The surface covered by this nanobody is a largely helical patch on a HEPN domain-containing protein, formed by one stretch near the start of the chain and another near its end. It mixes small alanines and a few leucines with glutamines and acidic side chains.

Target sequence: MASKELNAAQHAQTAQDFLTASDREFAAGDHLQGSEKLYGAATQAIIALCQQRGWRYKSHRAMQQAVTALAREYDDPFIVSGYDSAQRFHENFFHDNLEDYEIEASRPAVHQFVARLLDILDGGQSGG

Starting nanobody (VHH): QVQLVESGGALVQPGGSLRLSCAASGFTSRVLMSSWYRQAPGKEREWVAAIFFKGGSTSYEDSVKGRFTISRDDARNTVYLQMNSLKPEDTAVYYCARWELKDDLTRLYWGQGTQVTVSS

Residues are numbered sequentially along each chain, not by an antibody scheme. All structures and binding effects here come from computation, not measurement. Each mutant carries substitutions in the binder and is compared with the parent sequence, the best design up to that point.

The first mutant is F52→N/D104→V. In the parent sequence, F52 in CDR2 rests against target A12, L121 and D122, while D104 in CDR3 hydrogen-bonds to target Q112. If the binder acquires both substitutions, the complex is predicted to be far less stable. No reliable binding geometry emerges. Asparagine may cover a partly nonpolar patch poorly, although the valine could also be responsible.

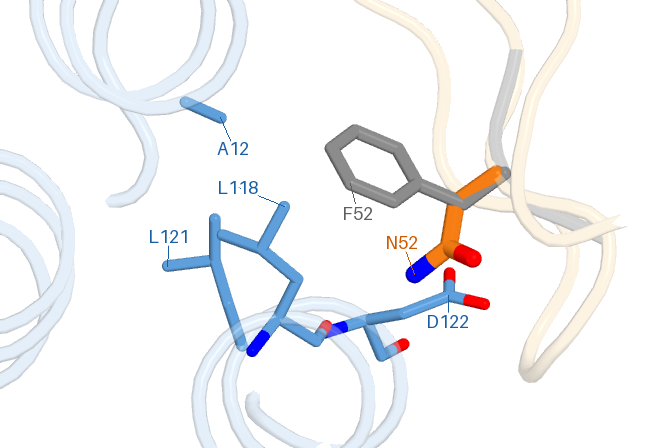
F52→N laid onto the parent pose beside target A12, L121 and D122, with the old side chain gray, the new one orange and target residues blue. Throughout, dashed lines are the polar contacts of just the one model drawn; the text counts only contacts that most of the models share.

F52→Y/S57→R adds a hydroxyl to the same ring and replaces a serine that hydrogen-bonds to the backbone and side chain of target D122. Predicted target engagement is greatly reduced relative to the parent sequence, and the binder cannot be placed with confidence. Arginine complements aspartate in charge, but may be too long for a site where serine fits closely.

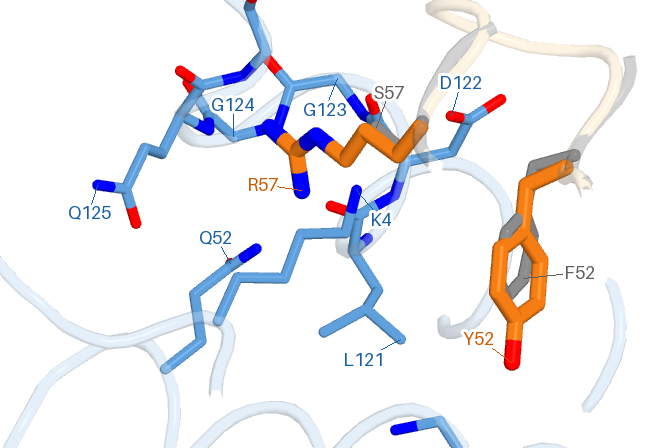
F52→Y/S57→R laid onto the parent pose near target A9, L121, D122 and G123.

In K54→N/S59→I, the outgoing lysine touches target D119, bonds through its backbone to D122 and lies near the like-charged R116. The serine only grazes target A9. With these substitutions, the modelled interaction is severely undermined. The pose is uncertain, and any relief of charge repulsion appears insufficient to offset the costs.

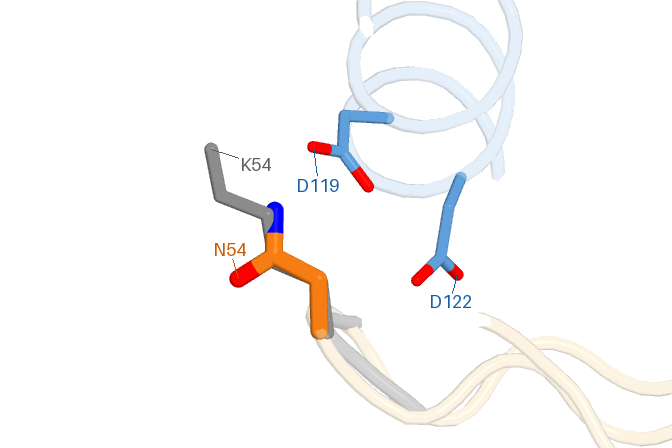
K54→N beside target D119 and D122.

D104→V/L108→Y alters CDR3, where D104 bonds to target Q112 and L108 lies against target T20. A binder with this pair is expected to form a much less stable complex. Its contacts cannot be assigned reliably. Branched valine may constrain the loop and tyrosine needs more room than leucine, so either could contribute.

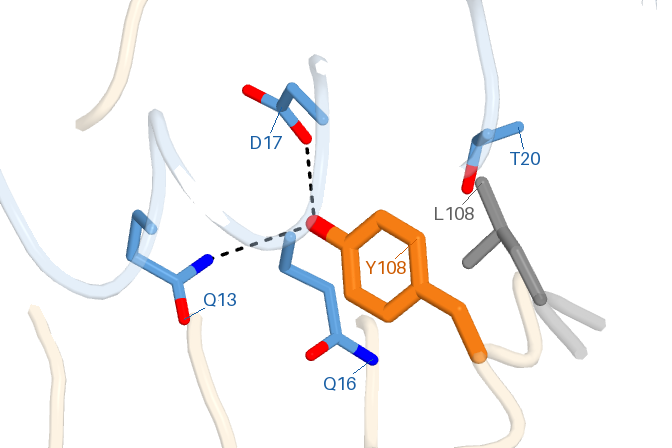
L108→Y near target Q13, Q16, D17 and T20.

G55→S/D104→G replaces a CDR2 glycine whose backbone bonds to target D122, along with the aspartate that bonds to target Q112. Predicted engagement improves, and this mutant becomes the parent sequence. The pose shifts, leaving S55 only brushing target D122 and G104 only brushing target Q112 and A115. Binder R30, already paired with target D119, gains a salt bridge to D122. Binder L32 moves from target A115 to L118, binder W47 trades contact with target Q13 for N7, and binder S35 loses its bond to Q13. The benefit probably lies in this repositioning, which cannot be assigned to either substitution alone.

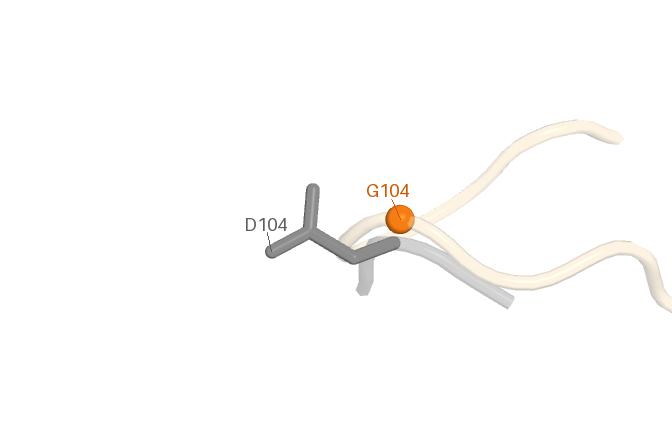
D104→G, with the earlier binder laid onto the new pose and no target residue close enough to be drawn.

L32→K/F52→R puts positive charges where L32 in CDR1 meets target L118 and F52 meets target L121 and D122. The computed interaction is badly weakened as a result, and no dependable pose is found. Despite the acidic residues nearby, pressing charged groups against leucines probably costs too much in lost hydration.

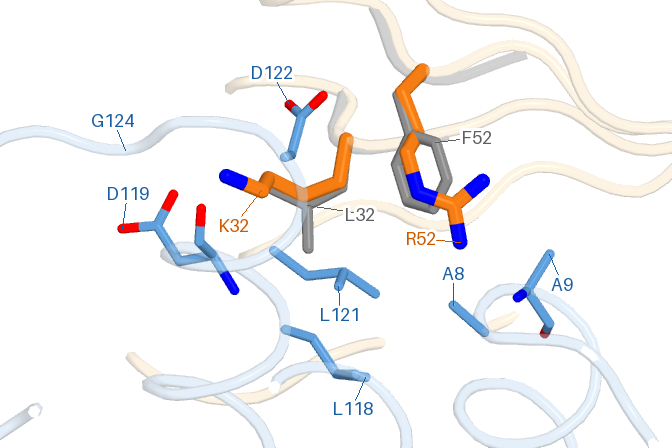
L32→K/F52→R laid onto the parent pose near target L118, D119, L121 and D122.

F52→N/K54→N removes the same phenylalanine together with a lysine that now contacts target G123 and G124, bonding to the G123 backbone and, through its own backbone, to D122. Should the binder take on both asparagines, the predicted complex is far less stable. The geometry is unresolved, but the shorter side chains may leave the end of the target helix poorly covered.

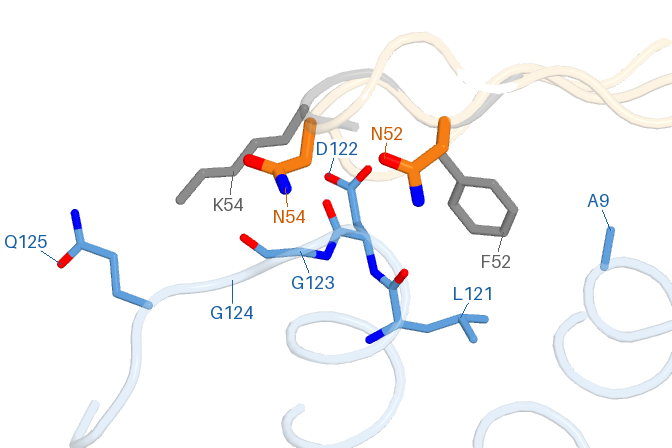
F52→N/K54→N laid onto the parent pose near target L121, D122, G123 and G124.

In R30→L/F53→H, the outgoing CDR1 arginine bridges target D119 and D122, and F53 in CDR2 bonds to D122 through its backbone. Modelled engagement falls far below that of the parent sequence, with no trustworthy placement of the binder. Leucine cannot form salt bridges, which is a likely cause, though a histidine effect is not excluded.

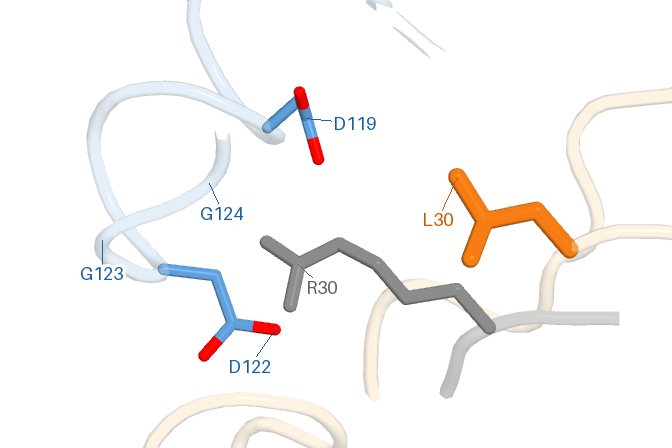
R30→L near target D119, D122, G123 and G124.

A50→D/F53→W changes a CDR2 alanine in glancing contact with target A9 and enlarges F53, whose backbone bonds to target D122. These substitutions are predicted to undermine the interaction heavily. The new contacts are uncertain. A carboxylate would find no charged partner in alanine, and tryptophan might crowd the loop.

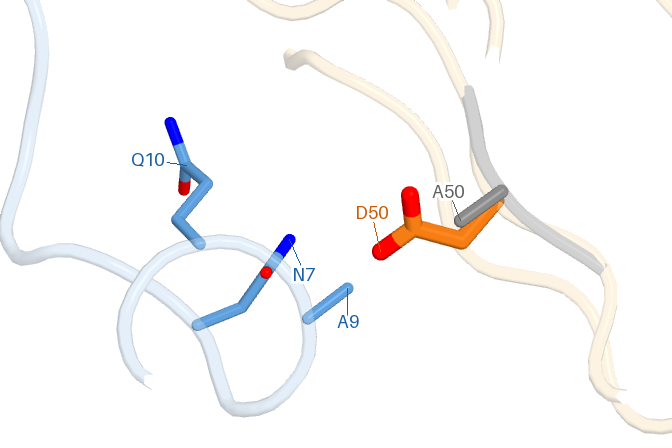
A50→D laid onto the parent pose near target N7, A9 and Q10.

F52→L/D103→G replaces the ring lying against target L121 and D122, and a CDR3 aspartate with no steady target contact. Assuming the binder acquires both, the complex is predicted to be far more stable, and this mutant becomes the parent sequence. L52 fits against target A8, A9 and D122. Binder M33 settles onto target A12 and Q13, and binder S35 regains its bond to Q13, while framework residues Y37 and W47 give up some packing. Leucine plausibly keeps the site nonpolar while letting the binder sit closer to the small alanines. The glycine could also help indirectly, by freeing CDR3 or removing a charge.

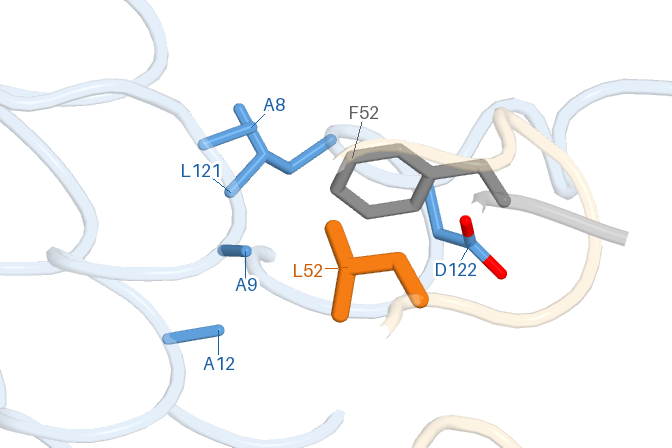
F52→L among target A8, A9, A12, L121 and D122.

R30→K/S57→V exchanges the arginine bridging target D119 and D122, and a serine that now bonds to the backbone of target A9. The predicted effect on engagement is a large reduction. K30 pairs with D119 only, V57 merely skims A9, and binder L32 and S55 both lose contacts with target D122. Arginine's broad guanidinium group seems to span the aspartates in a way that lysine's amine does not, although the lost serine bond may matter too.

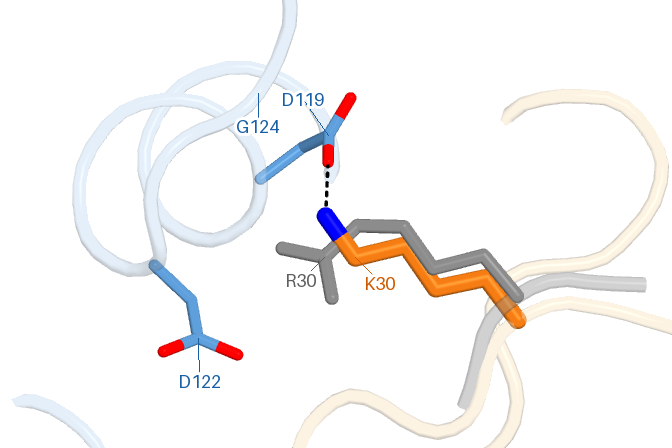
R30→K near target D119, D122 and G124.

L52→R/G104→F replaces the leucine resting on target A8, A9 and D122, and the glycine in light contact with target Q112 and A115. Owing to this pair, the computed interaction is much weaker. No credible pose results. The alanines probably accommodate a long, charged side chain poorly, and phenylalanine may restrict CDR3.

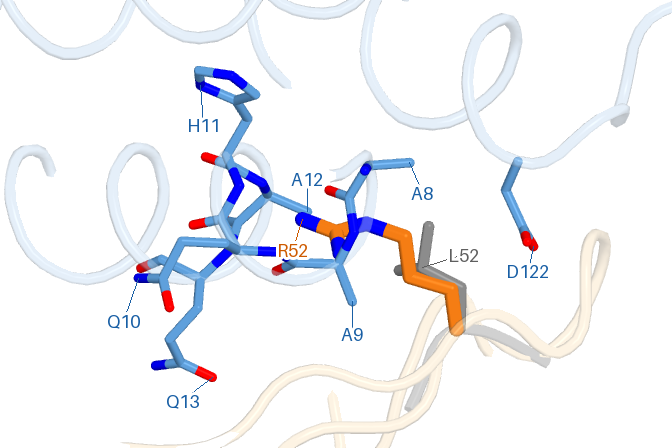
L52→R laid onto the parent pose near target A8, A9, A12 and D122.

R30→K/S35→F changes the arginine between target D119 and D122 together with the CDR1 serine that bonds to target Q13. With both in place, the complex is expected to be far less stable. K30 again reaches only target D119, and F35 lies against target Q13 and Q16. Binder L32 slips from target L118 and D122 to A115, and binder W47 loses its bond to Q13. New contacts, including a salt bridge from binder K54 to target D119, apparently do not compensate.

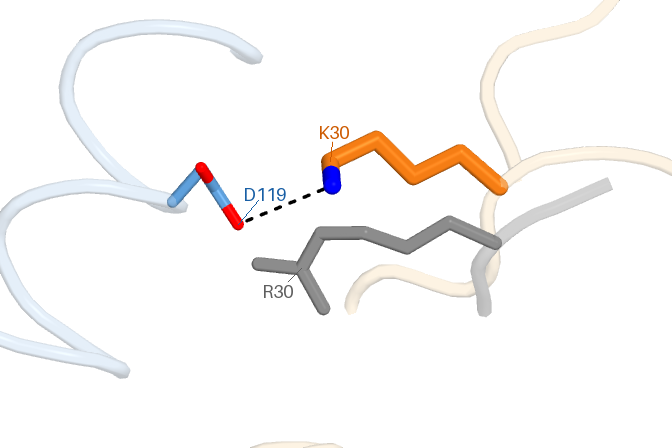
R30→K beside target D119, with the earlier binder laid onto the new pose.

In M33→N/F53→N, the outgoing methionine covers target A12 and Q13, while the phenylalanine now only grazes target D122. Predicted engagement drops steeply relative to the parent sequence. The pose shifts and N33 bonds to target Q16, but binder R30 loses its bridge to target D122 and binder L32 leaves target L118 and D122. A short amide may be unable to seat the binder as methionine does, though N53, still just skimming D122, could contribute.

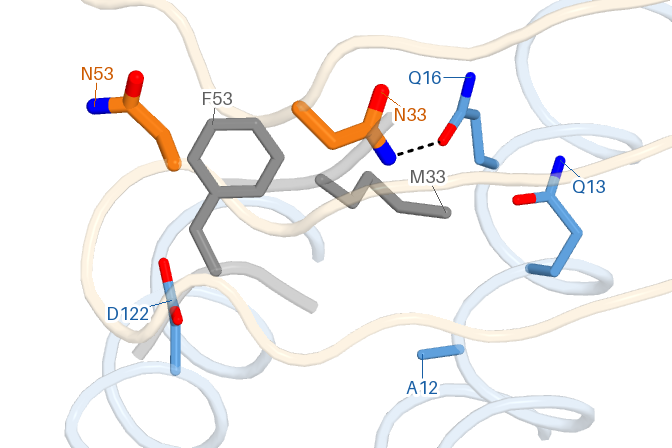
M33→N/F53→N near target A12, Q13, Q16 and D122.

M33→G/S59→D replaces the same methionine and a CDR2 serine that now touches target A9 and hydrogen-bonds to Q10. The modelled interaction is severely undermined, and the contacts cannot be established. Glycine would probably leave a gap over target A12, and aspartate may be costly to bury beside A9.

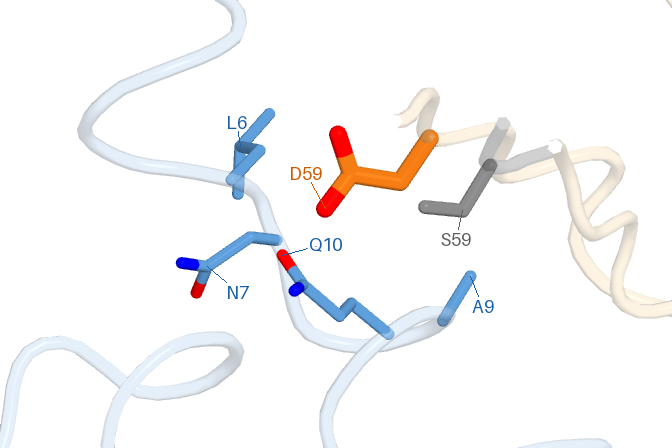
S59→D near target L6, N7, A9 and Q10.

L52→H/T58→S alters the leucine on target A8, A9 and D122, and a CDR2 threonine whose backbone bonds to target N7. If the binder acquires these, the predicted complex is much less stable. Its geometry is in doubt. Since serine could keep a backbone bond, the polar histidine ring is the likelier cause, though the two effects are not separated.

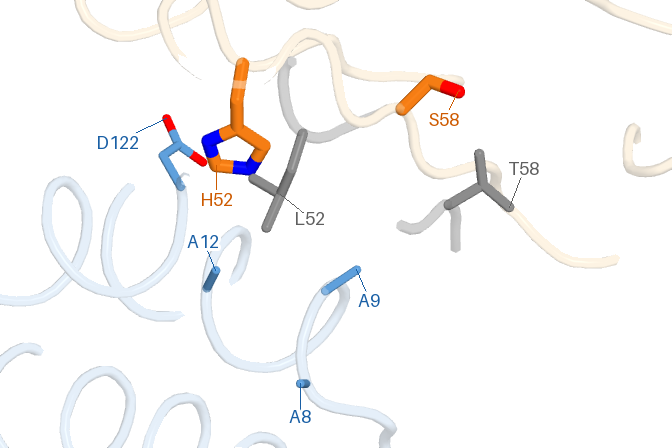
L52→H/T58→S near target A8, A9, A12 and D122.

M33→T/S55→G shortens the side chain over target A12 and Q13 and removes a serine that now makes several hydrogen bonds to target D122. Computed engagement is greatly reduced. In a shifted pose, T33 bonds to target Q16 and G55 keeps only a backbone bond to D122. Binder R30 loses its bridge to target D122, and binder L32 retreats to target A115. The resemblance to the N33 mutant suggests that a short polar residue here draws the binder out of position.

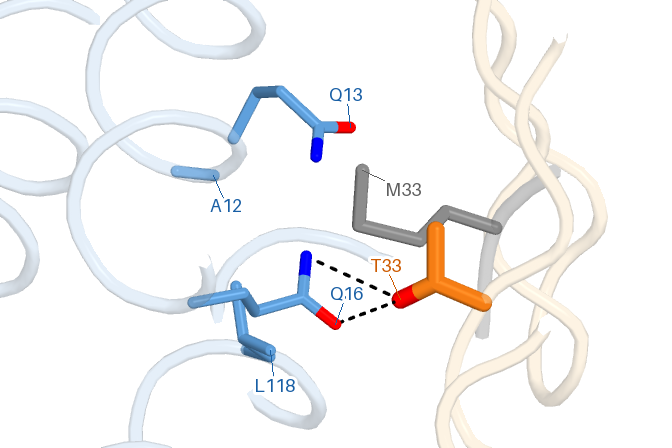
M33→T near target A12, Q13, Q16 and L118.

The best design overall carries F52→L/G55→S/D103→G/D104→G. It is predicted to bind far better than the starting nanobody, with a confidently modelled interface.

Final sequence: QVQLVESGGALVQPGGSLRLSCAASGFTSRVLMSSWYRQAPGKEREWVAAILFKSGSTSYEDSVKGRFTISRDDARNTVYLQMNSLKPEDTAVYYCARWELKGGLTRLYWGQGTQVTVSS

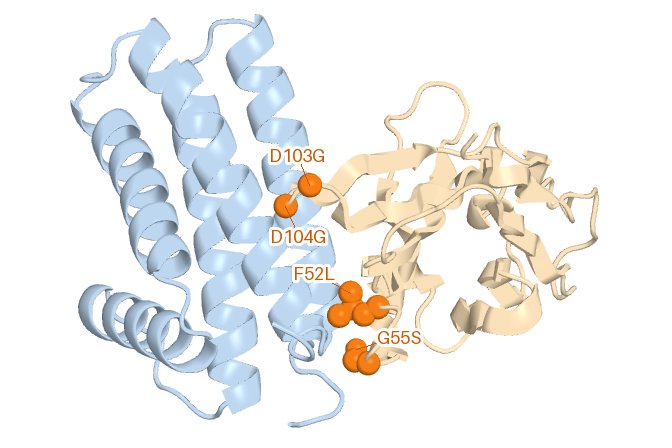
The final complex, with the target pale blue, the binder pale orange and the side chains changed by F52→L/G55→S/D103→G/D104→G as orange spheres.

The predictions favor a binder that holds the target's acidic helix end while covering the neighboring alanines. Arginine is preferred at binder position 30, where it spans target D119 and D122, supported by hydrogen bonds to D122 from binder S55 and the K54 backbone. Nonpolar side chains of moderate size suit the adjoining surface: binder L32 on target L118, M33 on A12 and Q13, and L52 on A8 and A9. Serines at binder positions 35, 57 and 59 supply compact hydrogen bonds to target Q13, the A9 backbone and Q10, and framework Y37 and W47 also bond to Q13. In CDR3, the favored design has glycines at 103 and 104, leaving the contacts to W99, L101, L105 and T106.

Because every substitution comes with a partner, these individual preferences remain inferences. Taken together, the predictions argue against polar or charged residues at binder position 52, a charge at 32, short side chains at 33, bulk at 35 or 57, acids at 50 or 59, and changes that cost R30 its reach to both target aspartates.